Minibinder edits against a Streptomyces TIR domain-containing protein

The target is a TIR domain-containing protein from Streptomyces, possibly one domain of it.

Target sequence: MHEIFVNYRTKGGKELAYLCDRALTSRFGPDAVFLARRSIGLGSDYAETLLRAARHCQALLVLISEEWLEAPDRNDPGGRALDDPEDWVRREIEEALAAEALVVPVFTGRKVEQLPPGRLPRSIAALATRQYIRLELSRFDYDMEQLANRLTRQLPGLAMLDAIHARAGVSVSPREPVGCSDDRTRRRPGAARHHRTA

Starting binder sequence: SRRLERLIASLYRVFDRILEEILEESKDDPEEYRRLEETIRRLSRASSLEEKKRIAEASGFERFQEAFAIFEEFRPAVLAAL

A model of the two together, with the target as the first chain:
């Protein structure tokens, strides 16, 4: 089960989605992040997996590029993707909202200022009123750090993962380092990493 | 509340995942691996949070103790809902 689900539309959102996945995985571990891969053509068997992941995530990050709102339906270019009830981006948002996950709009385009609730399907209109954050490629490291910090303040599981990774950087290991590049603490044989119980 | 129940379940799942990560970090040290595995087994059999706390504190694995201490920092809000 993944704490963070990265929801994105391939056109306009794929590159930033992969960067987010890499950054969040680096901070929280590979098991904390789910990245939906719609381009691999997974059939109906993957449908239940995707919806289950969206339903059980703690945070759904909705990457909203300039093209997101008006993205055309892949099977009907005259229609809008968001108006198709079978659109995966829409269905994932619907599942996360219904499950009361933390749904976070992430505006990735400089010209995207707000979502007009009247332009959203009724089932996801709540997205327009959620607290949001901006994530710009030109300052990706800073914006990504702010996003991750805010997530840890709202999601105890992410805060635990964050603290464990930071402790690995200061740990004392007997033979094997715990996989952190900043390990300046002593190593055991049998030495415990120093820590305080609350 | 439904949201609080989700946070509780997530907290326990993440804690179990952290314990598995700590165990896997020891796989090249068979003696430490066996000790950690036994400690995790004792935690899974413990029927109360107080017993789990004693097992974690007595384990001698600092990283294990720190993981439990962090877990306990977030637990009070969860327990208040129960």
């Amino acid at each position: 089960m993944h704490e963070i689900f990265v929801n994105y539309r391939t056109k306009g959102g794929k590159e930033l989605a992969y960067l987010c996945d890499r950054a969040l995985t680096s901070r929280f571990g590979p098991d904390a992040v789910f990245l939906a891969r719609r381009s691999i053509g997974l059939g109906s068997d993957y449908a239940e997996t995707l919806l289950r992941a969206a339903r059980h995530c703690q945070a759904l990050l909705v990457l909203i590029s300039e093209e997101w709102l008006e993205a055309p339906d892949r099977n009907d270019p005259g229609g809008r993707a968001l108006d198709d009830p079978e659109d995966w981006v829409r269905r994932e948002i619907e599942e996360a909202l219904a499950a009361e996950a933390l749904v976070v709009p992430v505006f990735t385009g400089r010209k995207v200022e707000q979502l007009p609730p009247g332009r959203l399907p009724r089932s996801i209109a709540a997205l327009a009123t959620r607290q949001y954050i901006r994530l710009e490629l030109s300052r990706f490291d800073y914006d990504m750090e702010q996003l991750a910090n805010r997530l840890t303040r709202q999601l105890p599981g992410l805060a635990m993962l964050d603290a464990i990774h930071a402790r690995a950087g200061v740990s004392v290991s007997p033979r094997e380092p715990v996989g952190c590049s900043d390990d300046r603490t002593r190593r055991r044989p049998g030495a415990a990493r120093h820590h305080r119980t609350a | 509340s439904r949201r609080l129940e989700r946070l509780i379940a997530s907290l326990y799942r993440v804690f179990d995942r952290i314990l598995e990560e700590i165990l896997e970090e020891s796989k090249d040290d068979p003696e430490e691996y066996r000790r950690l595995e036994e400690t995790i087994r004792r935690l899974s059999r413990a029927s109360s949070l107080e017993e789990k706390k004693r097992i974690a504190e007595a384990s001698g694995f600092e990283r294990f103790q720190e993981a439990f201490a962090i877990f306990e920092e977030f637990r009070p809000a969860v327990l208040a809902a129960l």

All structures and binding effects here are computed, so however plausible they seem, they remain unmeasured predictions.

Variant 1. The edit is F71Y, and predicted affinity decreases sharply relative to the starting design. Binder Phe71, in helix 4, rests against target Met160; with tyrosine there, the binder has no reliable placement. The added hydroxyl may crowd this nonpolar contact or lack a hydrogen-bond partner. The starting design remains the current lead.

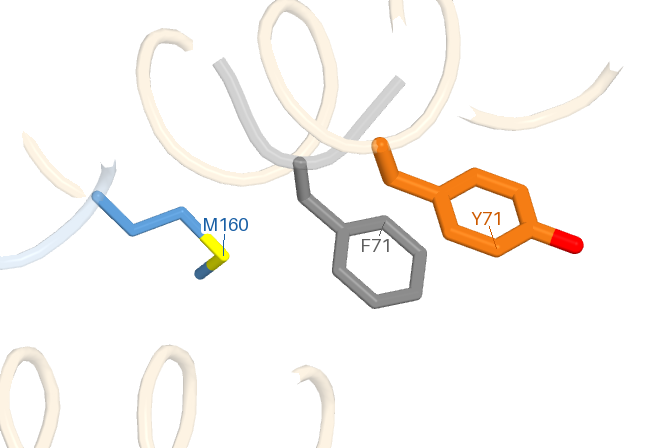
F71Y near target Met160, overlaid on the earlier pose, with the old side chain gray, the new one orange and target residues blue. In every panel, a dashed line is a polar contact in that particular model; only those that persist from model to model count as bonds in the text.

Variant 2. L11Y, E62Q and A67S together have a strongly negative predicted effect. In the current lead, binder Leu11 in helix 1 contacts target Pro156 and Met160. In helix 4, binder Ala67 just grazes target Ile164, and binder Glu62 has no consistent partner. The variant's binding mode is uncertain. Two new hydroxyls near nonpolar surface could be responsible, but the edits cannot be separated. All are dropped.

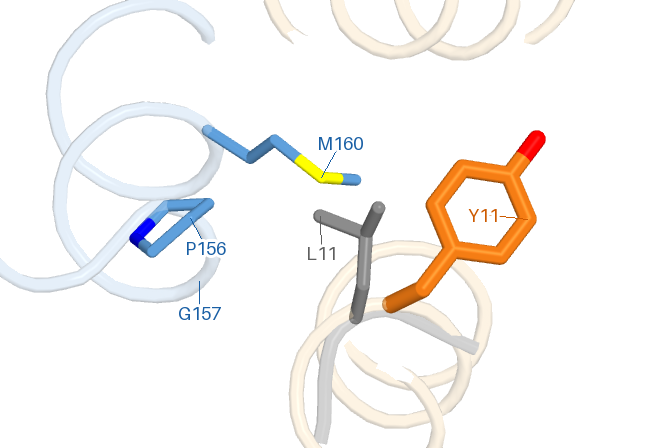
L11Y, overlaid on the earlier pose, with target Pro156, Gly157 and Met160.

Variant 3. With R63E, the design is inferior by the score. Binder Arg63, in helix 4, only brushes target Ile164 and Ala168, yet reversing its charge leaves no dependable pose. Such light contacts do not explain the loss. Arginine stays.

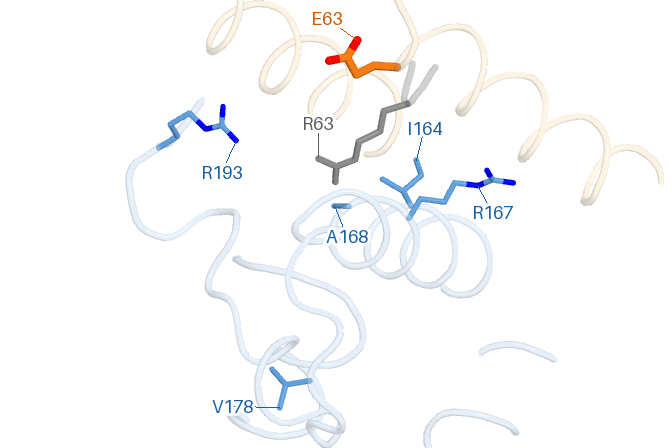
R63E with target Ile164, Arg167 and Ala168.

Variant 4. V14I and E50A come together, and predicted affinity increases. Binder Ile14, in helix 1, meets the same target residues as valine: Glu3, Gly157, Met160 and Leu161. Binder position 50, in helix 3, has no steady contact in either form. The pose shifts, bringing binder Leu11 onto target Gly157 and binder Ala67 onto target Ile164. Isoleucine's extra carbon may fill the site better, though neither edit is tested alone. Both enter the current lead.

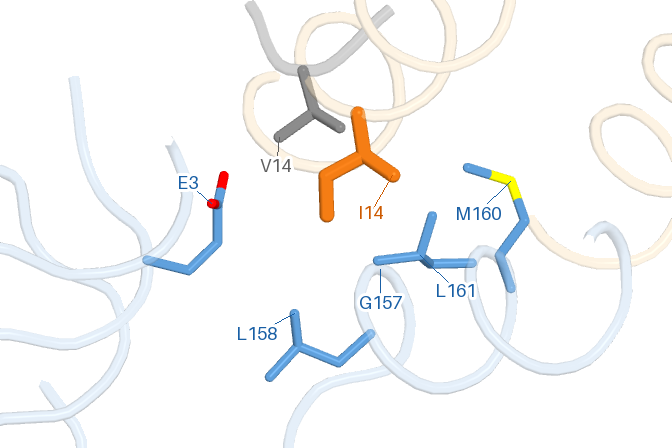
V14I among target Glu3, Gly157, Leu158, Met160 and Leu161.

Variant 5. The predicted effect of L7Y is positive. Binder Leu7, in helix 1, scarcely reaches target Gln58, Leu155 and Pro156. Tyrosine lies against Pro156 and hydrogen-bonds to the backbone of target Gln154, so firmer contact here probably helps. As the pose adjusts, binder Ile18 gains target His165, binder Glu66 forms a salt bridge with target Arg167, and binder Leu11 leaves target Gly157. Tyr7 is carried forward.

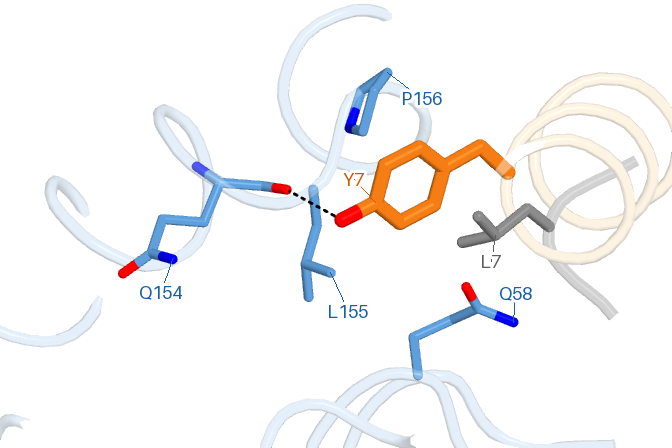
L7Y with target Gln58, Gln154, Leu155 and Pro156.

Variant 6. I70R is far inferior to the current lead by the score. Binder Ile70, in helix 4, sits against target Ala163, Ile164 and Arg167, and the arginine variant finds no convincing pose. A positive charge on this largely nonpolar patch, beside a target arginine, is likely unfavorable. Isoleucine is retained.

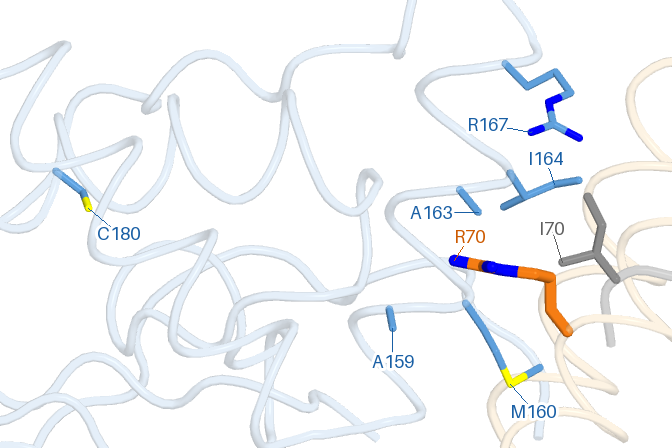
I70R with target Met160, Ala163, Ile164 and Arg167.

Variant 7. On making I14L, predicted affinity decreases steeply. Binder Ile14 nestles among target Glu3, Gly157, Leu158, Met160 and Leu161, whereas leucine yields no trustworthy placement. The two are isomers, so shape seems to matter: valine and isoleucine both branch at the beta carbon, while leucine carries its bulk farther out. The edit is discarded.

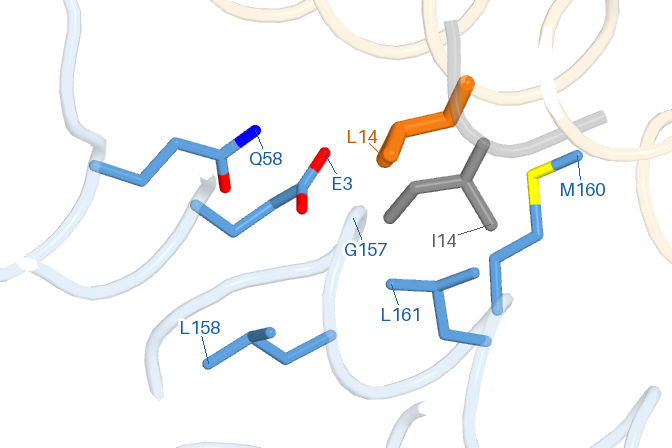
I14L with target Glu3, Gly157, Leu158, Met160 and Leu161.

Variant 8. S10A has a large negative predicted effect. Binder Ser10, in helix 1, touches target Gln58, and with alanine the pose becomes uncertain. The serine hydroxyl may suit these polar surroundings, as it hydrogen-bonds to target Glu3 in the starting design. The current lead lacks that bond, however, so the contacts do not fully explain the drop. Serine stays.

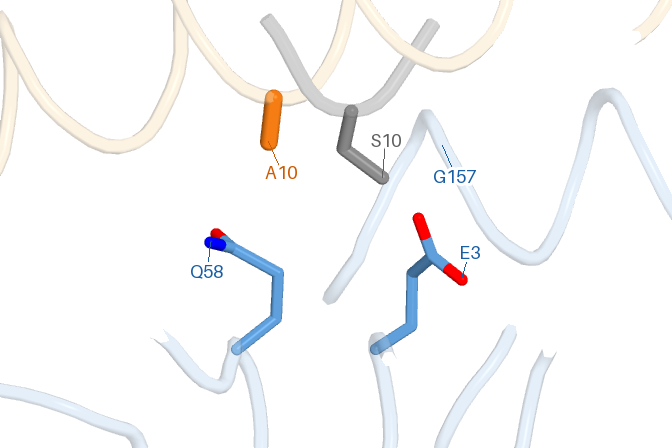
S10A with target Glu3, Gln58 and Gly157.

Variant 9. F71Y is tried again, now on the current lead, and is much inferior by the score. Binder Phe71 still contacts target Met160, and tyrosine again leaves the complex poorly defined. The same result in two backgrounds suggests that this spot has no place for a ring hydroxyl. Phe71 is kept.

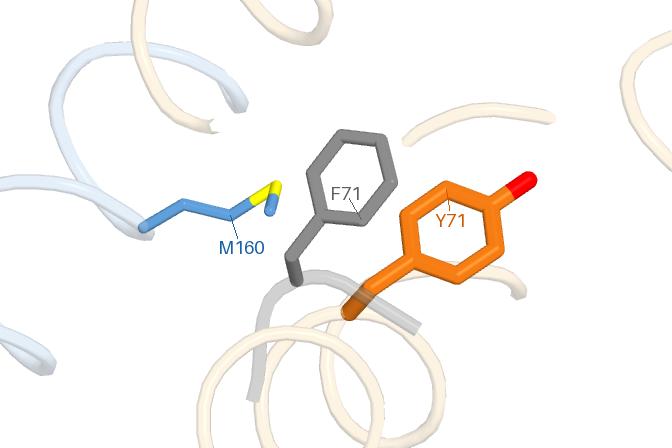
F71Y beside target Met160.

Variant 10. With I18V, predicted affinity increases. Binder Ile18, in helix 1, contacts target Leu161, Ile164 and His165, while the shorter valine keeps only Ile164. The salt bridge from binder Glu66 to target Arg167 also disappears. The contacts alone do not explain the gain, though a smaller side chain might relieve crowding. Val18 joins the current lead.

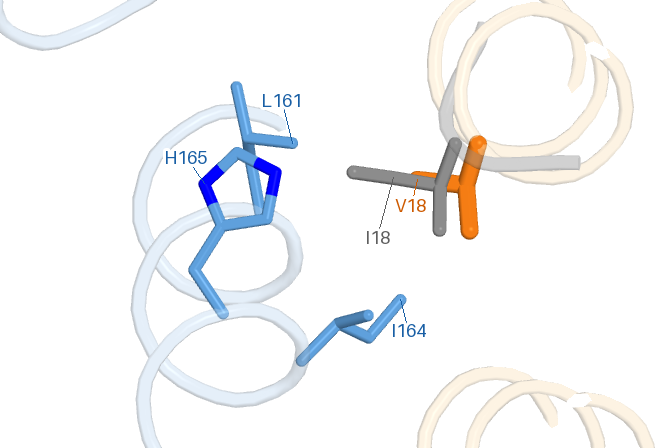
I18V with target Leu161, Ile164 and His165.

Variant 11. The predicted effect of R13D is strongly negative. Binder Arg13, in helix 1, leans on target Met1 and forms a salt bridge with target Glu3. Aspartate loses both and puts a negative charge near Glu3, and binder Arg6 loses target Ala101. Trading attraction for repulsion is the likely cause. Arg13 remains.

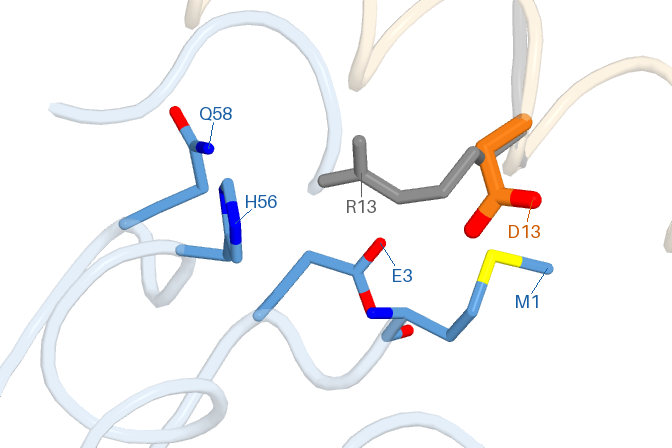
R13D with target Met1, Glu3, His56 and Gln58.

Variant 12. Y7K leaves predicted affinity about the same. Binder Lys7 still contacts target Pro156, presumably through its hydrocarbon stem, but lacks tyrosine's hydrogen bond to target Gln154. Binder Leu11 also loses Pro156. The hydrogen bond thus appears dispensable, and reaching Pro156 from position 7 may matter more. The current lead keeps Tyr7.

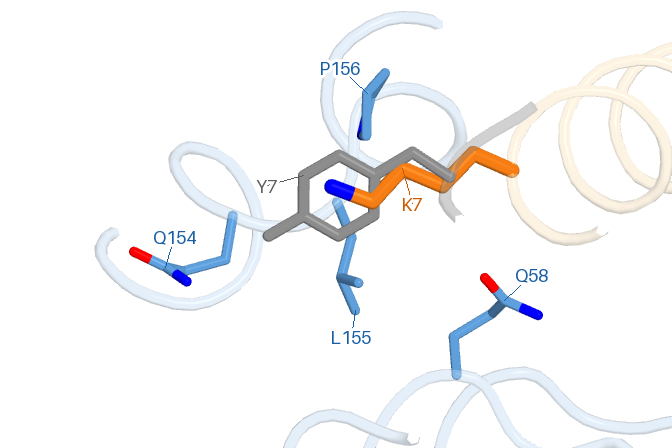
Y7K with target Gln58, Gln154, Leu155 and Pro156.

Variant 13. L11F is level with the current lead by the score. Binder Phe11 keeps leucine's contact with target Met160 and exchanges target Pro156 for Gly157. Binder Phe15 gains Met160, while binder Arg6, Tyr7 and Arg13 lose packing against target Ala101, Pro156 and Met1, respectively. Gains and losses may cancel. A ring can apparently fit here, so bulk alone is an unlikely explanation for variant 2. Leu11 stays.

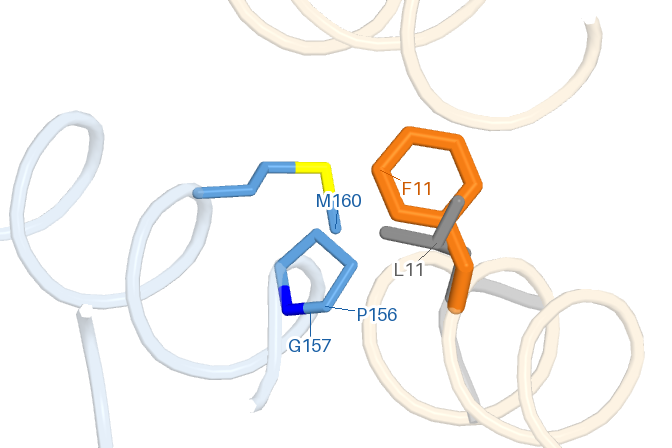
L11F with target Pro156, Gly157 and Met160.

Variant 14. For P76L, the predicted effect is positive. Binder position 76, in helix 4, makes no consistent target contact as either residue, so the interface offers no explanation. Proline lacks the backbone NH needed for helical hydrogen bonding, and leucine may steady the helix that carries binder Ile70, Phe71 and Phe74. Leu76 is adopted.

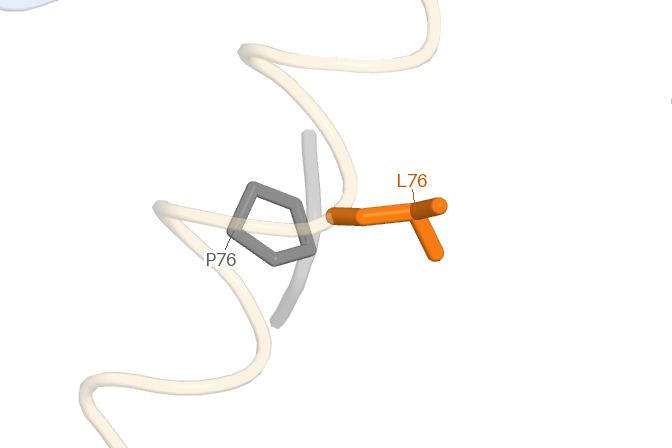
P76L, with no target residue close enough to be drawn.

Variant 15. After I70M, predicted affinity is essentially unchanged. Binder Met70 keeps target Ala163 and Ile164 but loses target Arg167. Binder Arg6 gains contact with target Ala99, and binder Arg17 hydrogen-bonds to the backbone of target Asp31. Taken with variant 6, this suggests that position 70 needs nonpolar character more than an exact shape. The current lead retains Ile70.

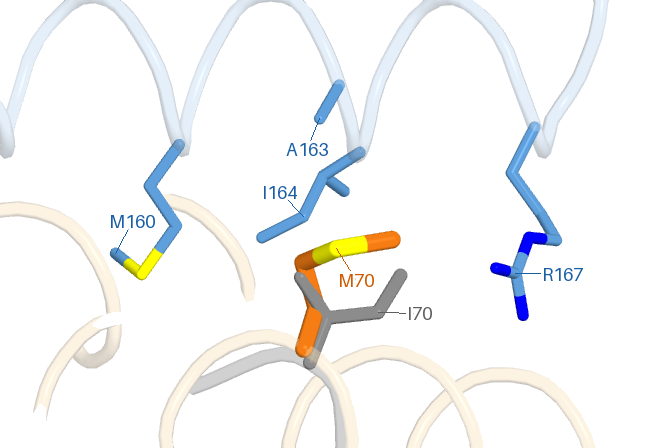
I70M, with the old binder overlaid on the new pose, near target Met160, Ala163, Ile164 and Arg167.

Variant 16. K27R and E73P are combined, and predicted affinity decreases. Binder position 27, in a loop, has no steady partner before or after. Binder Glu73, in helix 4, forms a salt bridge with target Arg167 that proline cannot make. The pose moves, adding contact from binder Leu11 to target Gly157 and a hydrogen bond from binder Arg17 to the backbone of target Asp31. The lost bridge and a proline within the helix are plausible causes, but neither edit is isolated. Both are set aside.

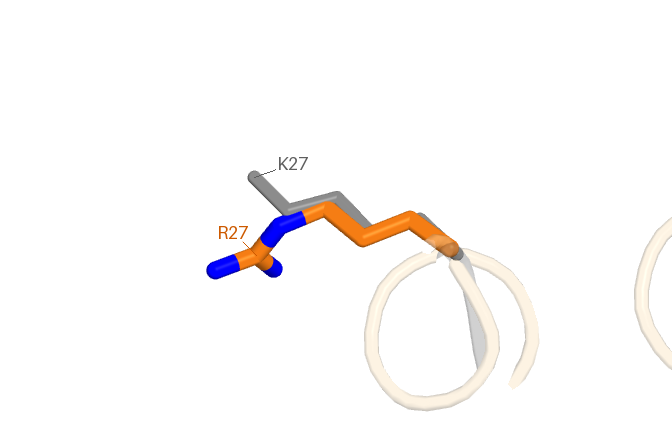
K27R, with the old binder overlaid on the new pose and no target residue near enough to be drawn.

Variant 17. The combination of E21R, E66D and F74Y is superior by the score. Binder Glu21, in helix 1, has no stable contact, whereas arginine lies along target Val170, Ser171 and Val172 and hydrogen-bonds to the backbone of Ser171, Val172 and Ser173. Its long side chain and multiple donors suit an exposed loop backbone. In helix 4, binder Asp66 keeps target Ala168, and binder Tyr74 keeps target Ala159, Met160 and Ala163. Binder Arg63 gains target Val170, and binder Arg17 bonds to the backbone of target Asp31. Arg21 changes the contacts most, but the gain belongs to the set, and all three edits enter the current lead.

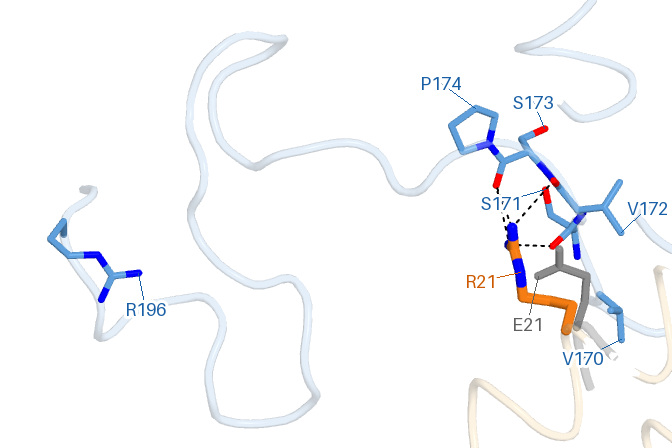
E21R along target Val170, Ser171, Val172, Ser173 and Pro174.

Variant 18. The predicted effect of Y7N is neutral. Binder Asn7 keeps target Pro156 and replaces tyrosine's bond to target Gln154 with one to target Gln58, which binder Ser10 now hydrogen-bonds to as well. Tyrosine, lysine and asparagine all contact Pro156 and perform comparably, supporting that contact as the useful shared feature. Tyr7 stays.

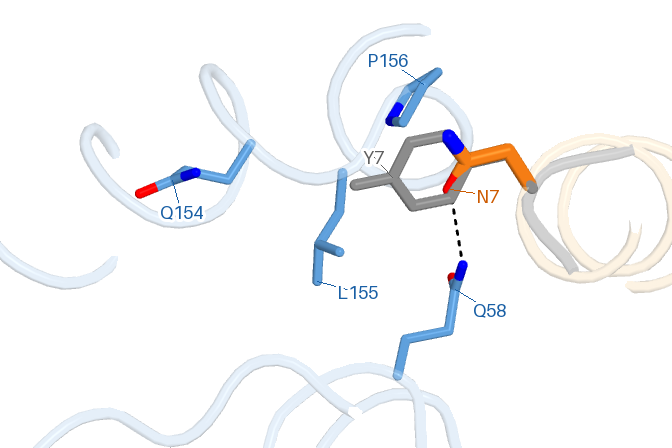
Y7N with target Gln58, Gln154, Leu155 and Pro156.

The best design overall is variant 17, carrying L7Y, V14I, I18V, E21R, E50A, E66D, F74Y and P76L. It is far superior to the starting design by the score, and its interface is predicted with confidence.

Final binder sequence: SRRLERYIASLYRIFDRVLERILEESKDDPEEYRRLEETIRRLSRASSLAEKKRIAEASGFERFQDAFAIFEEYRLAVLAAL

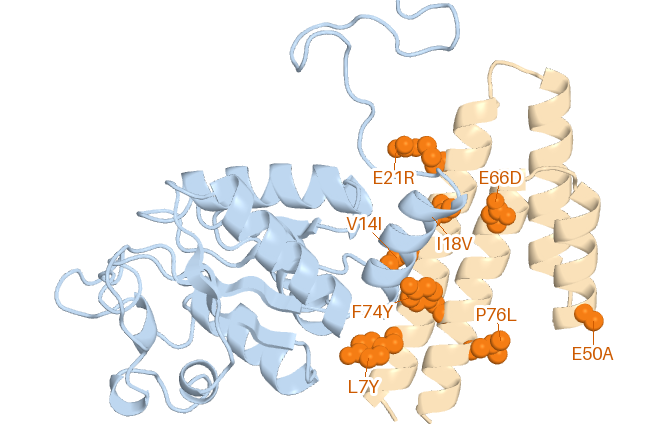
The whole final complex, with the target pale blue, the binder pale orange and side chains that differ from the start as orange spheres.

Against this target, the predictions favor binder helices 1 and 4 covering the largely nonpolar surface from target Pro156 to Ile164, with Met160 at its center. On the binder, they favor a beta-branched residue at 14, valine over isoleucine at 18 and phenylalanine at 71. Binder position 11 accepts leucine or phenylalanine, 70 accepts isoleucine or methionine, and 74 carries an aromatic ring. Position 7 allows varied chemistry, apparently provided it reaches target Pro156.

Around that core, the modelled interface is polar. Binder Arg13 and Arg17 pair with target Glu3, binder Ser10 sits by target Gln58, and binder Arg6 bonds to the backbone of target Arg55 and Cys57. Binder Glu73 pairs with target Arg167, and binder Arg21 reaches the backbone of target Ser171 to Ser173, although these two are changed only alongside other edits.

The predictions disfavor tyrosine at binder position 71, arginine at 70, leucine at 14, alanine at 10, and acidic replacements at 13 and 63. They also favor keeping proline out of helix 4, even at a position that does not touch the target.